# Designing a minibinder against Gloeobacter signal peptidase I

An arginine stands out in the binding site on signal peptidase I from Gloeobacter. Set in a β-strand near a leucine and a valine, it offers both a charged tip for salt bridges and a long stem for packing.

Target sequence: MGRMQRFVLCGFALGLVGCALQTDIRLRKMPDSGMEPTIRAQEVVRENFDALEKRPPGRFDLVVVKDPDKPDETTIRRVIALPGELVQVSAYRASVGGRSLDEPFISTQPATEDGAPRPKAEFGPLTVPADEYFVLGDNRAAASDNRRWKRSSVPVKDILAVVER

Starting minibinder, 89 residues: MKTEKEKLSEMIDSLEELNRLYKTDREEFEEEFNRRLDRYMSVLVDVFGEEDAEQLYNFMKSDVKSGNFDADSYLDLLKEILKEKKEEQ

The predicted pose of the binder on its target:
């Protein structure tokens, strides 16, 4: 909230050079376990809200996304498929265009026992709509993501930042 | 002996002072930041544990070195954590 306001005000104020010297980086705690083991629950993460003004989301980016199922909340997931790509998940592992992705960052351990809905081990096939992205958590057996959310892909306007490691 | 909340509050006040210095004198800011850094690291370890504290330290050090330091992002995080700790009582 405050970082975006500062950047926007700077962009409308005199002296655009000053705006170019300041980035909208925000620090916060990871709100869930959906990116374990890559990001631990409660781990402090660095969110760059300027990164996507320079380039679109790329494959395997860690992105801050609006949660389609929880208004006013955001979470962090990994971009798996880009606009127009055919994505499928089998045994918690993703394939794009019929080719398995190299996903050394994931966990497929089915450890959650507390009554939360388990994400599907199988999903798709889905052709990702134009200007949308398919995202998954690295914690494949526990994350709530496009396999379970109301939306099976995320519009680019709902991808707010890139997580820096 | 100071509590974790008291140490965190003191670090927040110290960073606010440095943030004002950053806006007026970059050379003096860098000297003061480096002078205070060991104490900041001690507080960060107490609050976040060694791994997360080291990550935050490396972020701050890199930002200062590159001239892209934004104290407000660190202050916002630390103030939220202090608020959470006070509410647990």
């Amino acid at each position: 909230m405050g970082r975006m306001q500062r950047f926007v005000l700077c962009g409308f104020a005199l002296g655009l050079v000053g705006c170019a010297l300041q980035t909208d980086i925000r620090l916060r705690k990871m709100p869930d376990s959906g990116m374990e083991p890559t990001i631990r629950a409660q781990e402090v993460v660095r969110e760059n809200f300027d990164a996507l003004e320079k380039r679109p989301p790329g494959r395997f980016d860690l992105v801050v996304v609006k949660d389609p199922d929880k208004p006013d909340e955001t979470t962090i997931r990994r971009v798996i498929a880009l606009p127009g790509e055919l994505v499928q998940v089998s045994a918690y592992r993703a394939s794009v265009g019929g080719r398995s992705l190299d996903e050394p960052f994931i966990s497929t351990q089915p450890a959650t026992e507390d009554g939360a809905p388990r994400p599907k081990a199988e999903f798709g096939p889905l052709t990702v709509p134009a200007d949308e992205y398919f995202v998954l958590g690295d914690n494949r057996a526990a994350a709530s993501d496009n396999r379970r959310w109301k939306r099976s892909s995320v519009p680019v306007k709902d991808i707010l930042a890139v997580v820096e490691r | 002996m100071k509590t974790e909340k008291e140490k965190l509050s003191e670090m927040i006040d110290s960073l606010e002072e440095l943030n004002r210095l950053y806006k007026t004198d970059r050379e003096e800011f860098e000297e003061e930041f480096n002078r205070r850094l060991d104490r900041y690291m001690s507080v960060l370890v107490d609050v976040f544990g060694e791994e997360d504290a080291e990550q935050l330290y490396n972020f701050m050090k890199s930002d200062v070195k590159s001239g892209n330091f934004d104290a407000d992002s660190y202050l916002d995080l630390l103030k939220e954590i202090l608020k959470e700790k006070k509410e647990e009582q």

All structures and binding effects described here are computed, not measured.

This arginine, target Arg46, meets Phe59 and Asp63 of binder helix 3. Binder Phe48, Leu56, Tyr74 and Leu77 cover the nonpolar patch formed by target Leu27 and Val44. Around them, acidic binder residues pair with target Arg6, Lys29 and Arg40. Each trial modifies the best design so far, called the baseline.

## 1. Asp63Trp, Ser73Asn and Glu84Lys

Binder Asp63 forms a salt bridge with target Arg46. In helix 4, Ser73 grazes target Ile25 and Leu27, while Glu84 pairs with target Lys29. Together, the substitutions are predicted to impair binding, and the variant cannot be placed reliably. Losing two salt bridges is a plausible cause, especially as one gives way to a pair of like charges.

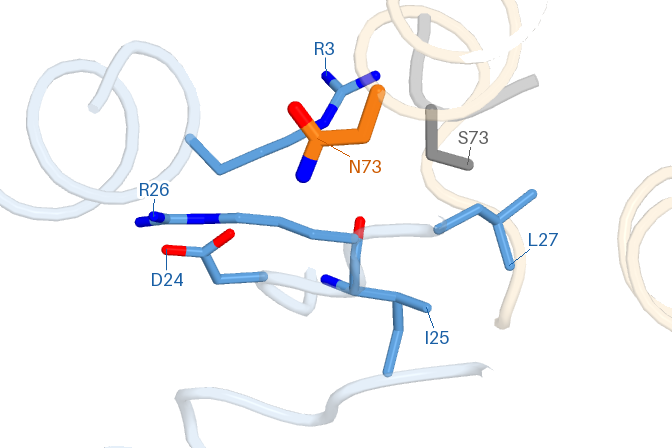
Ser73Asn overlaid on the baseline pose near target Ile25 and Leu27, with the old side chain gray, the new one orange and target residues blue. These views use one predicted model apiece and draw its polar contacts as dashes; only those that persist from model to model count as bonds in the text.

## 2. Asp52Glu, Phe59Tyr and Asp76His

In helix 3, Asp52 pairs with target Arg40 close to the like-charged Glu43, and Phe59 rests against target Arg46. Asp76, in helix 4, has no consistent partner. The variant scores below the baseline and has no dependable pose. The longer acid or the added hydroxyl may fit poorly, but their effects cannot be separated.

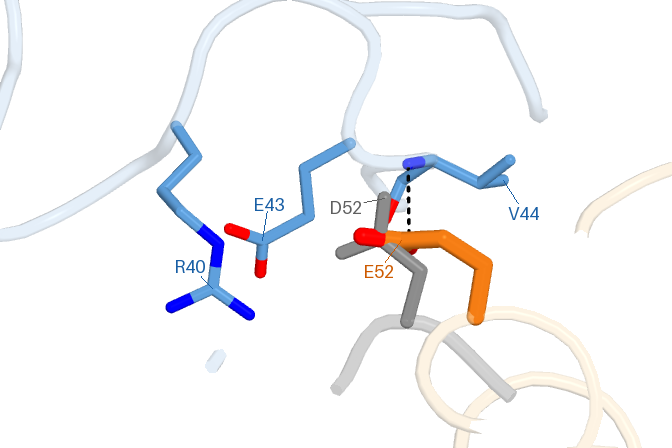
Asp52Glu beside target Arg40, Glu43 and Val44.

## 3. Gln55Arg, Asp63Pro and Asp72Glu

Binder Gln55, in helix 3, brushes target Glu43 and Val44; Asp63 pairs with target Arg46; and Asp72, in helix 4, just reaches target Arg6. Computed binding goes down, leaving the new contacts uncertain. Proline removes a charge and, lacking a backbone amide hydrogen, may also disrupt helix 3.

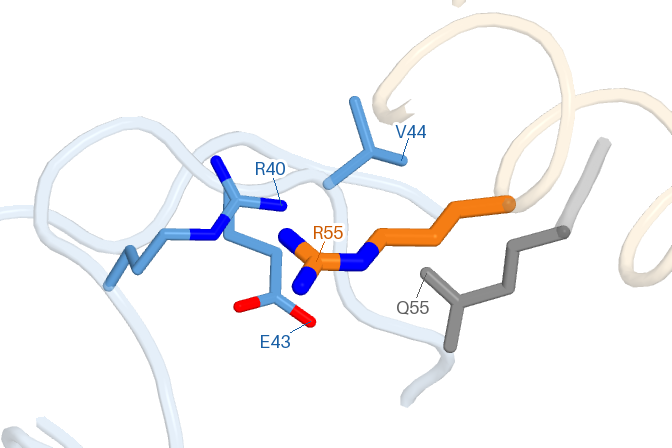
Gln55Arg overlaid on the baseline pose near target Arg40, Glu43 and Val44.

## 4. Asp63Glu, Asp72Glu and Ser73His

This trial lengthens the binder acids facing target Arg46 and Arg6, and puts a ring where Ser73 skims target Ile25 and Leu27. The result is expected to be a weaker binder, and no clear pose emerges. Both negative charges survive, so side-chain reach or bulk is the likelier problem.

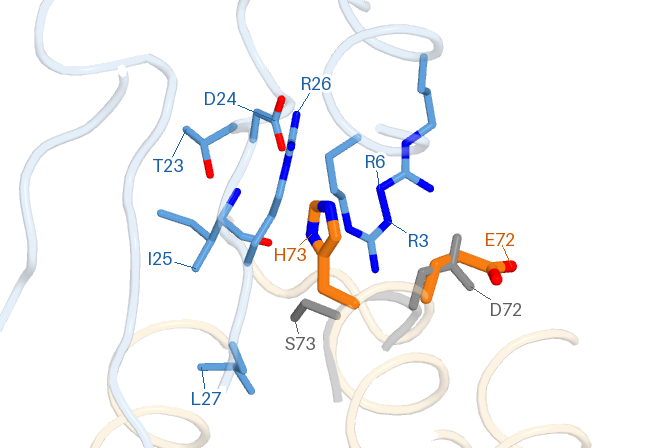
Ser73His and Asp72Glu overlaid on the baseline pose near target Arg6, Ile25 and Leu27.

## 5. Phe59Trp

Binder Phe59, in helix 3, packs only against target Arg46. Replacing it with tryptophan is predicted to improve binding greatly, and the variant becomes the baseline.

Trp59 keeps that contact and extends across target Leu27, Val44 and Val45, while binder Asp52 gains packing against target Glu43. The larger indole ring probably spans a gap that phenylalanine leaves open, joining the arginine and the nonpolar patch into one buried surface.

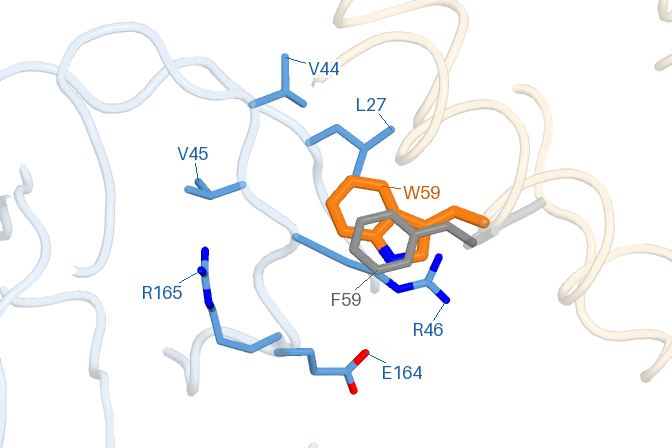
Phe59Trp with target Leu27, Val44, Val45 and Arg46.

## 6. Phe48Tyr, Asp72Val and Ser73Trp

Phe48, in binder helix 2, lies against target Val44. In the new baseline, binder Asp72 and Ser73 both graze target Arg3, and Ser73 also skims target Ile25 through Leu27. The substitutions are predicted to destabilize the complex severely, with no trustworthy pose. Tryptophan may crowd the strand, although a hydroxyl near the valine or the lost charge could also contribute.

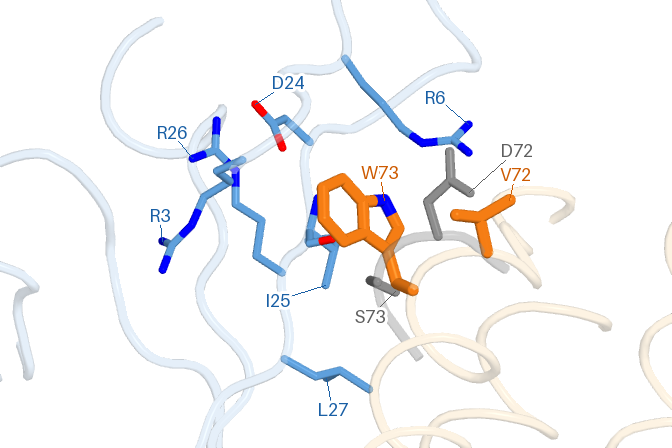
Ser73Trp and Asp72Val near target Arg3, Arg6, Ile25 and Leu27.

## 7. Asp52Glu, Phe69Met and Ile81Val

Binder Asp52 sits against target Glu43, the loop residue Phe69 lightly contacts target Gln22, and Ile81 in helix 4 leans on target Lys29. Computed binding drops sharply, and the variant's placement is unresolved. A longer acid might increase repulsion from target Glu43, while the other substitutions could loosen packing.

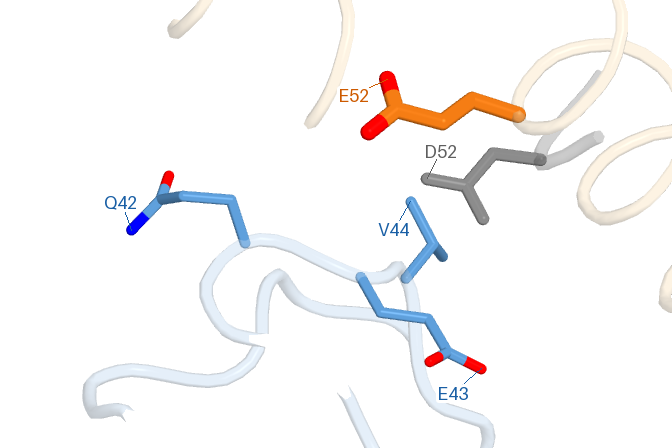
Asp52Glu overlaid on the baseline pose near target Gln42, Glu43 and Val44.

## 8. Gln55Glu

This substitution adds a negative charge to helix 3, where Gln55 now makes no lasting target contact. The variant scores about level with the baseline and is not retained. It adopts a different pose, in which Glu55 just reaches target Leu27. The new charge finds no salt-bridge partner, which may explain the lack of gain.

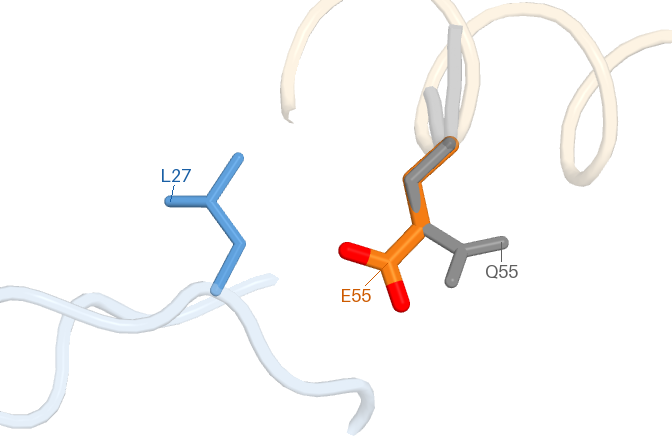
Gln55Glu near target Leu27, with the baseline binder overlaid on the new pose.

## 9. Trp59His

Binder Trp59 covers target Leu27, Val44, Val45 and Arg46. With histidine there, the design is expected to be a much weaker binder. No reliable pose is found, but the smaller, more polar ring presumably cannot cover the same nonpolar surface.

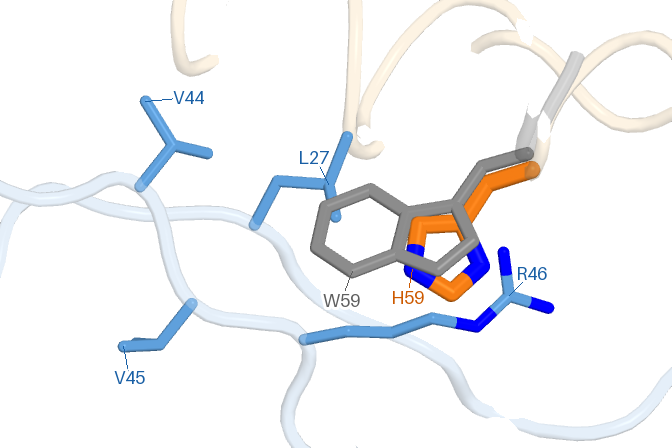
Trp59His overlaid on the baseline pose against target Leu27, Val44, Val45 and Arg46.

## 10. Lys5Ala, Asn68Asp and Ser73Pro

Lys5, in binder helix 1, has no regular target contact. The loop residue Asn68 grazes target Leu21 and Gln22, and Ser73 skims target Arg3 and Ile25 through Leu27. Computed binding goes up, and all three substitutions enter the baseline.

Pro73 packs against target Ile25 and Leu27, and binder Asp52 gains contact with target Val44. Ala5 has no partner, and Asp68 only brushes target Gln22. Proline is the likeliest contributor, since its compact ring suits nonpolar neighbors and is often tolerated near the start of a helix, but its effect is not isolated.

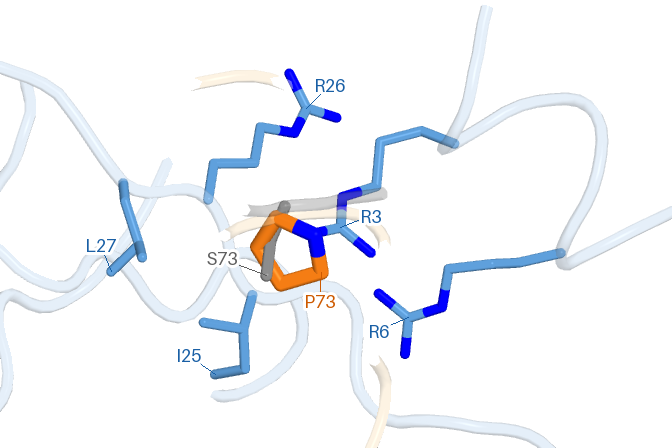
Ser73Pro beside target Ile25, Arg26 and Leu27.

## 11. Arg39Lys

Arg39, in binder helix 2, makes no persistent contact with the target. Predicted binding is essentially unchanged by lysine, so the baseline stands. Lys39 also lacks a partner, and a swap that preserves charge away from the interface probably has little to disturb.

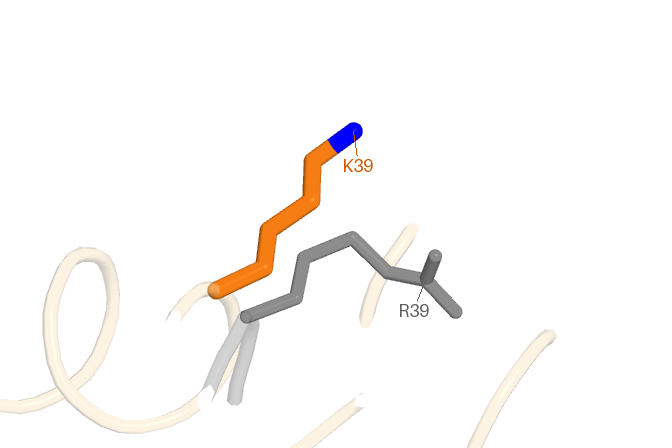
Arg39Lys, with no target residue near enough to be drawn.

## 12. Asp52Ile

Binder Asp52 forms a salt bridge with target Arg40 and packs against target Glu43 and Val44, despite sharing the glutamate's charge. The isoleucine variant scores far below the baseline. The pose shifts, and Ile52 retains only the Val44 contact. The salt bridge and close fit of aspartate apparently outweigh any benefit from relieving repulsion.

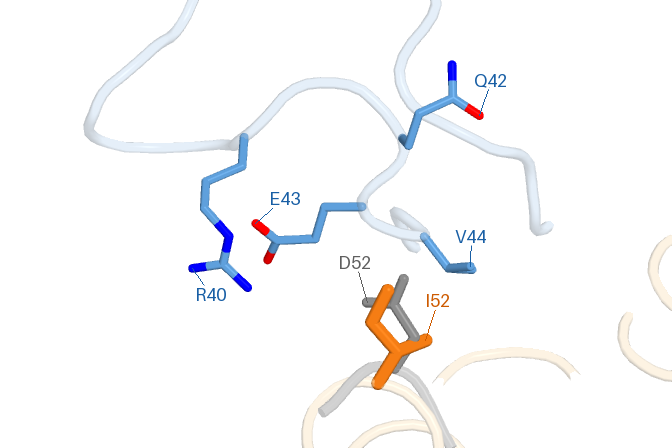
Asp52Ile among target Arg40, Gln42, Glu43 and Val44.

## 13. Phe48Met, Asp63Glu and Asp72Glu

Binder Phe48 rests on target Val44, Asp63 pairs with target Arg46, and Asp72 lightly touches target Arg6. The combination is predicted to impair binding heavily, and its contacts cannot be assigned. Both lengthened acids also appear in trial 4, which casts suspicion on them, though exchanging a rigid ring for flexible methionine may add to the cost.

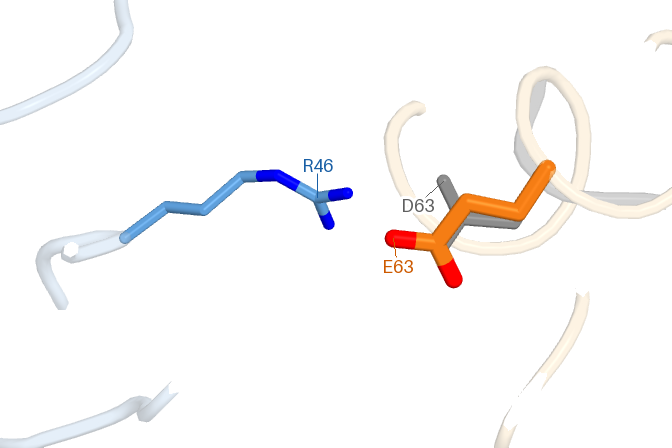
Asp63Glu overlaid on the baseline pose beside target Arg46.

## 14. Asp63Tyr

Here binder Asp63, the salt-bridge partner of target Arg46, is changed alone. Tyrosine is predicted to destabilize the complex greatly, and no credible pose results. A neutral ring presumably cannot replace the charge pair. The earlier tryptophan, proline and glutamate variants, though confounded by other substitutions, also fit a preference for a short acid.

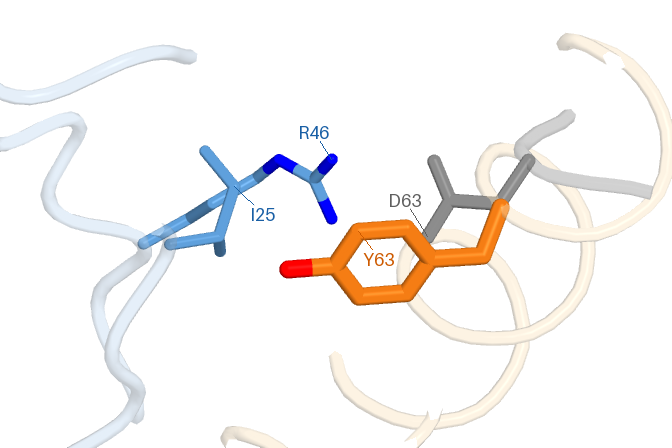
Asp63Tyr overlaid on the baseline pose near target Ile25 and Arg46.

## 15. Trp59Phe

This substitution restores the starting residue where binder Trp59 spans target Leu27, Val44, Val45 and Arg46. Computed binding falls steeply. Phe59 contacts only the arginine, and binder Asp52 no longer packs against target Glu43 or Val44. The result mirrors trial 5 and suggests that the indole both covers the patch and helps seat helix 3.

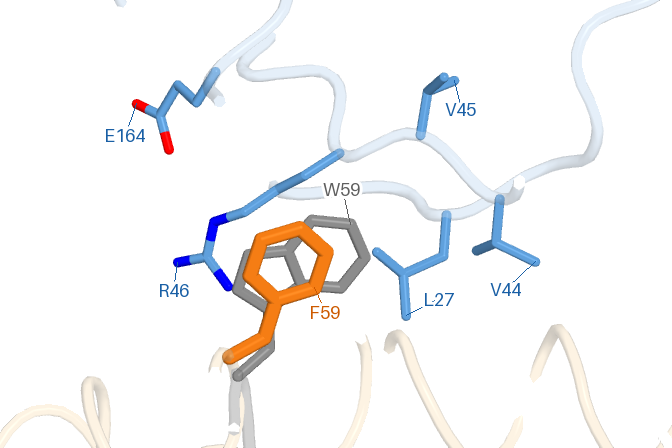
Trp59Phe with target Leu27, Val44, Val45 and Arg46.

## The final design and the target's preferences

The best design is the baseline established in trial 10. It carries Lys5Ala, Phe59Trp, Asn68Asp and Ser73Pro, has a confidently modelled interface, and is expected to be a much stronger binder than the starting design.

Final sequence: MKTEAEKLSEMIDSLEELNRLYKTDREEFEEEFNRRLDRYMSVLVDVFGEEDAEQLYNWMKSDVKSGDFDADPYLDLLKEILKEKKEEQ

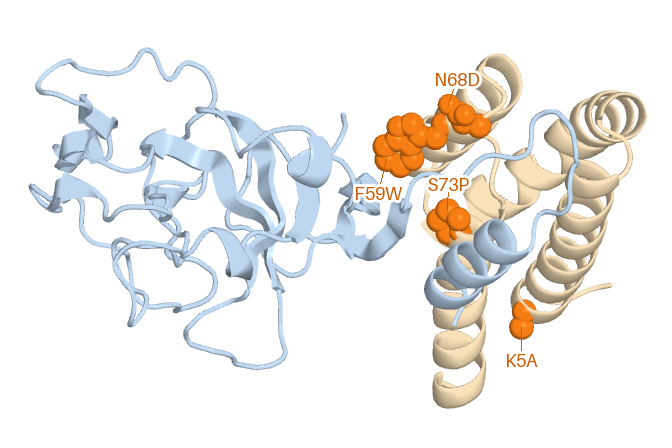
The final complex, with the target pale blue, the binder pale orange and side chains that differ from the start shown as orange spheres.

Above all, the predictions favor tryptophan at binder position 59, where it links target Arg46 to Leu27, Val44 and Val45. Binder Phe48, Leu56, Tyr74 and Leu77 complete the nonpolar core, with Tyr74 also hydrogen-bonding to target Arg46, although none is tested alone. At position 73, compact proline appears to suit target Ile25 and Leu27. Asparagine, histidine and tryptophan there occur in lower-scoring variants, but like proline they always come with other substitutions.

Around this core, the predictions favor short acids facing the target's arginines: Asp63 for Arg46 and Asp52 for Arg40. Binder Glu51 and Asp70 add untested salt bridges to target Arg40 and Arg6. The predictions argue against shrinking the ring at position 59 or replacing Asp52 or Asp63 with uncharged side chains and, less certainly, against lengthening either acid to glutamate.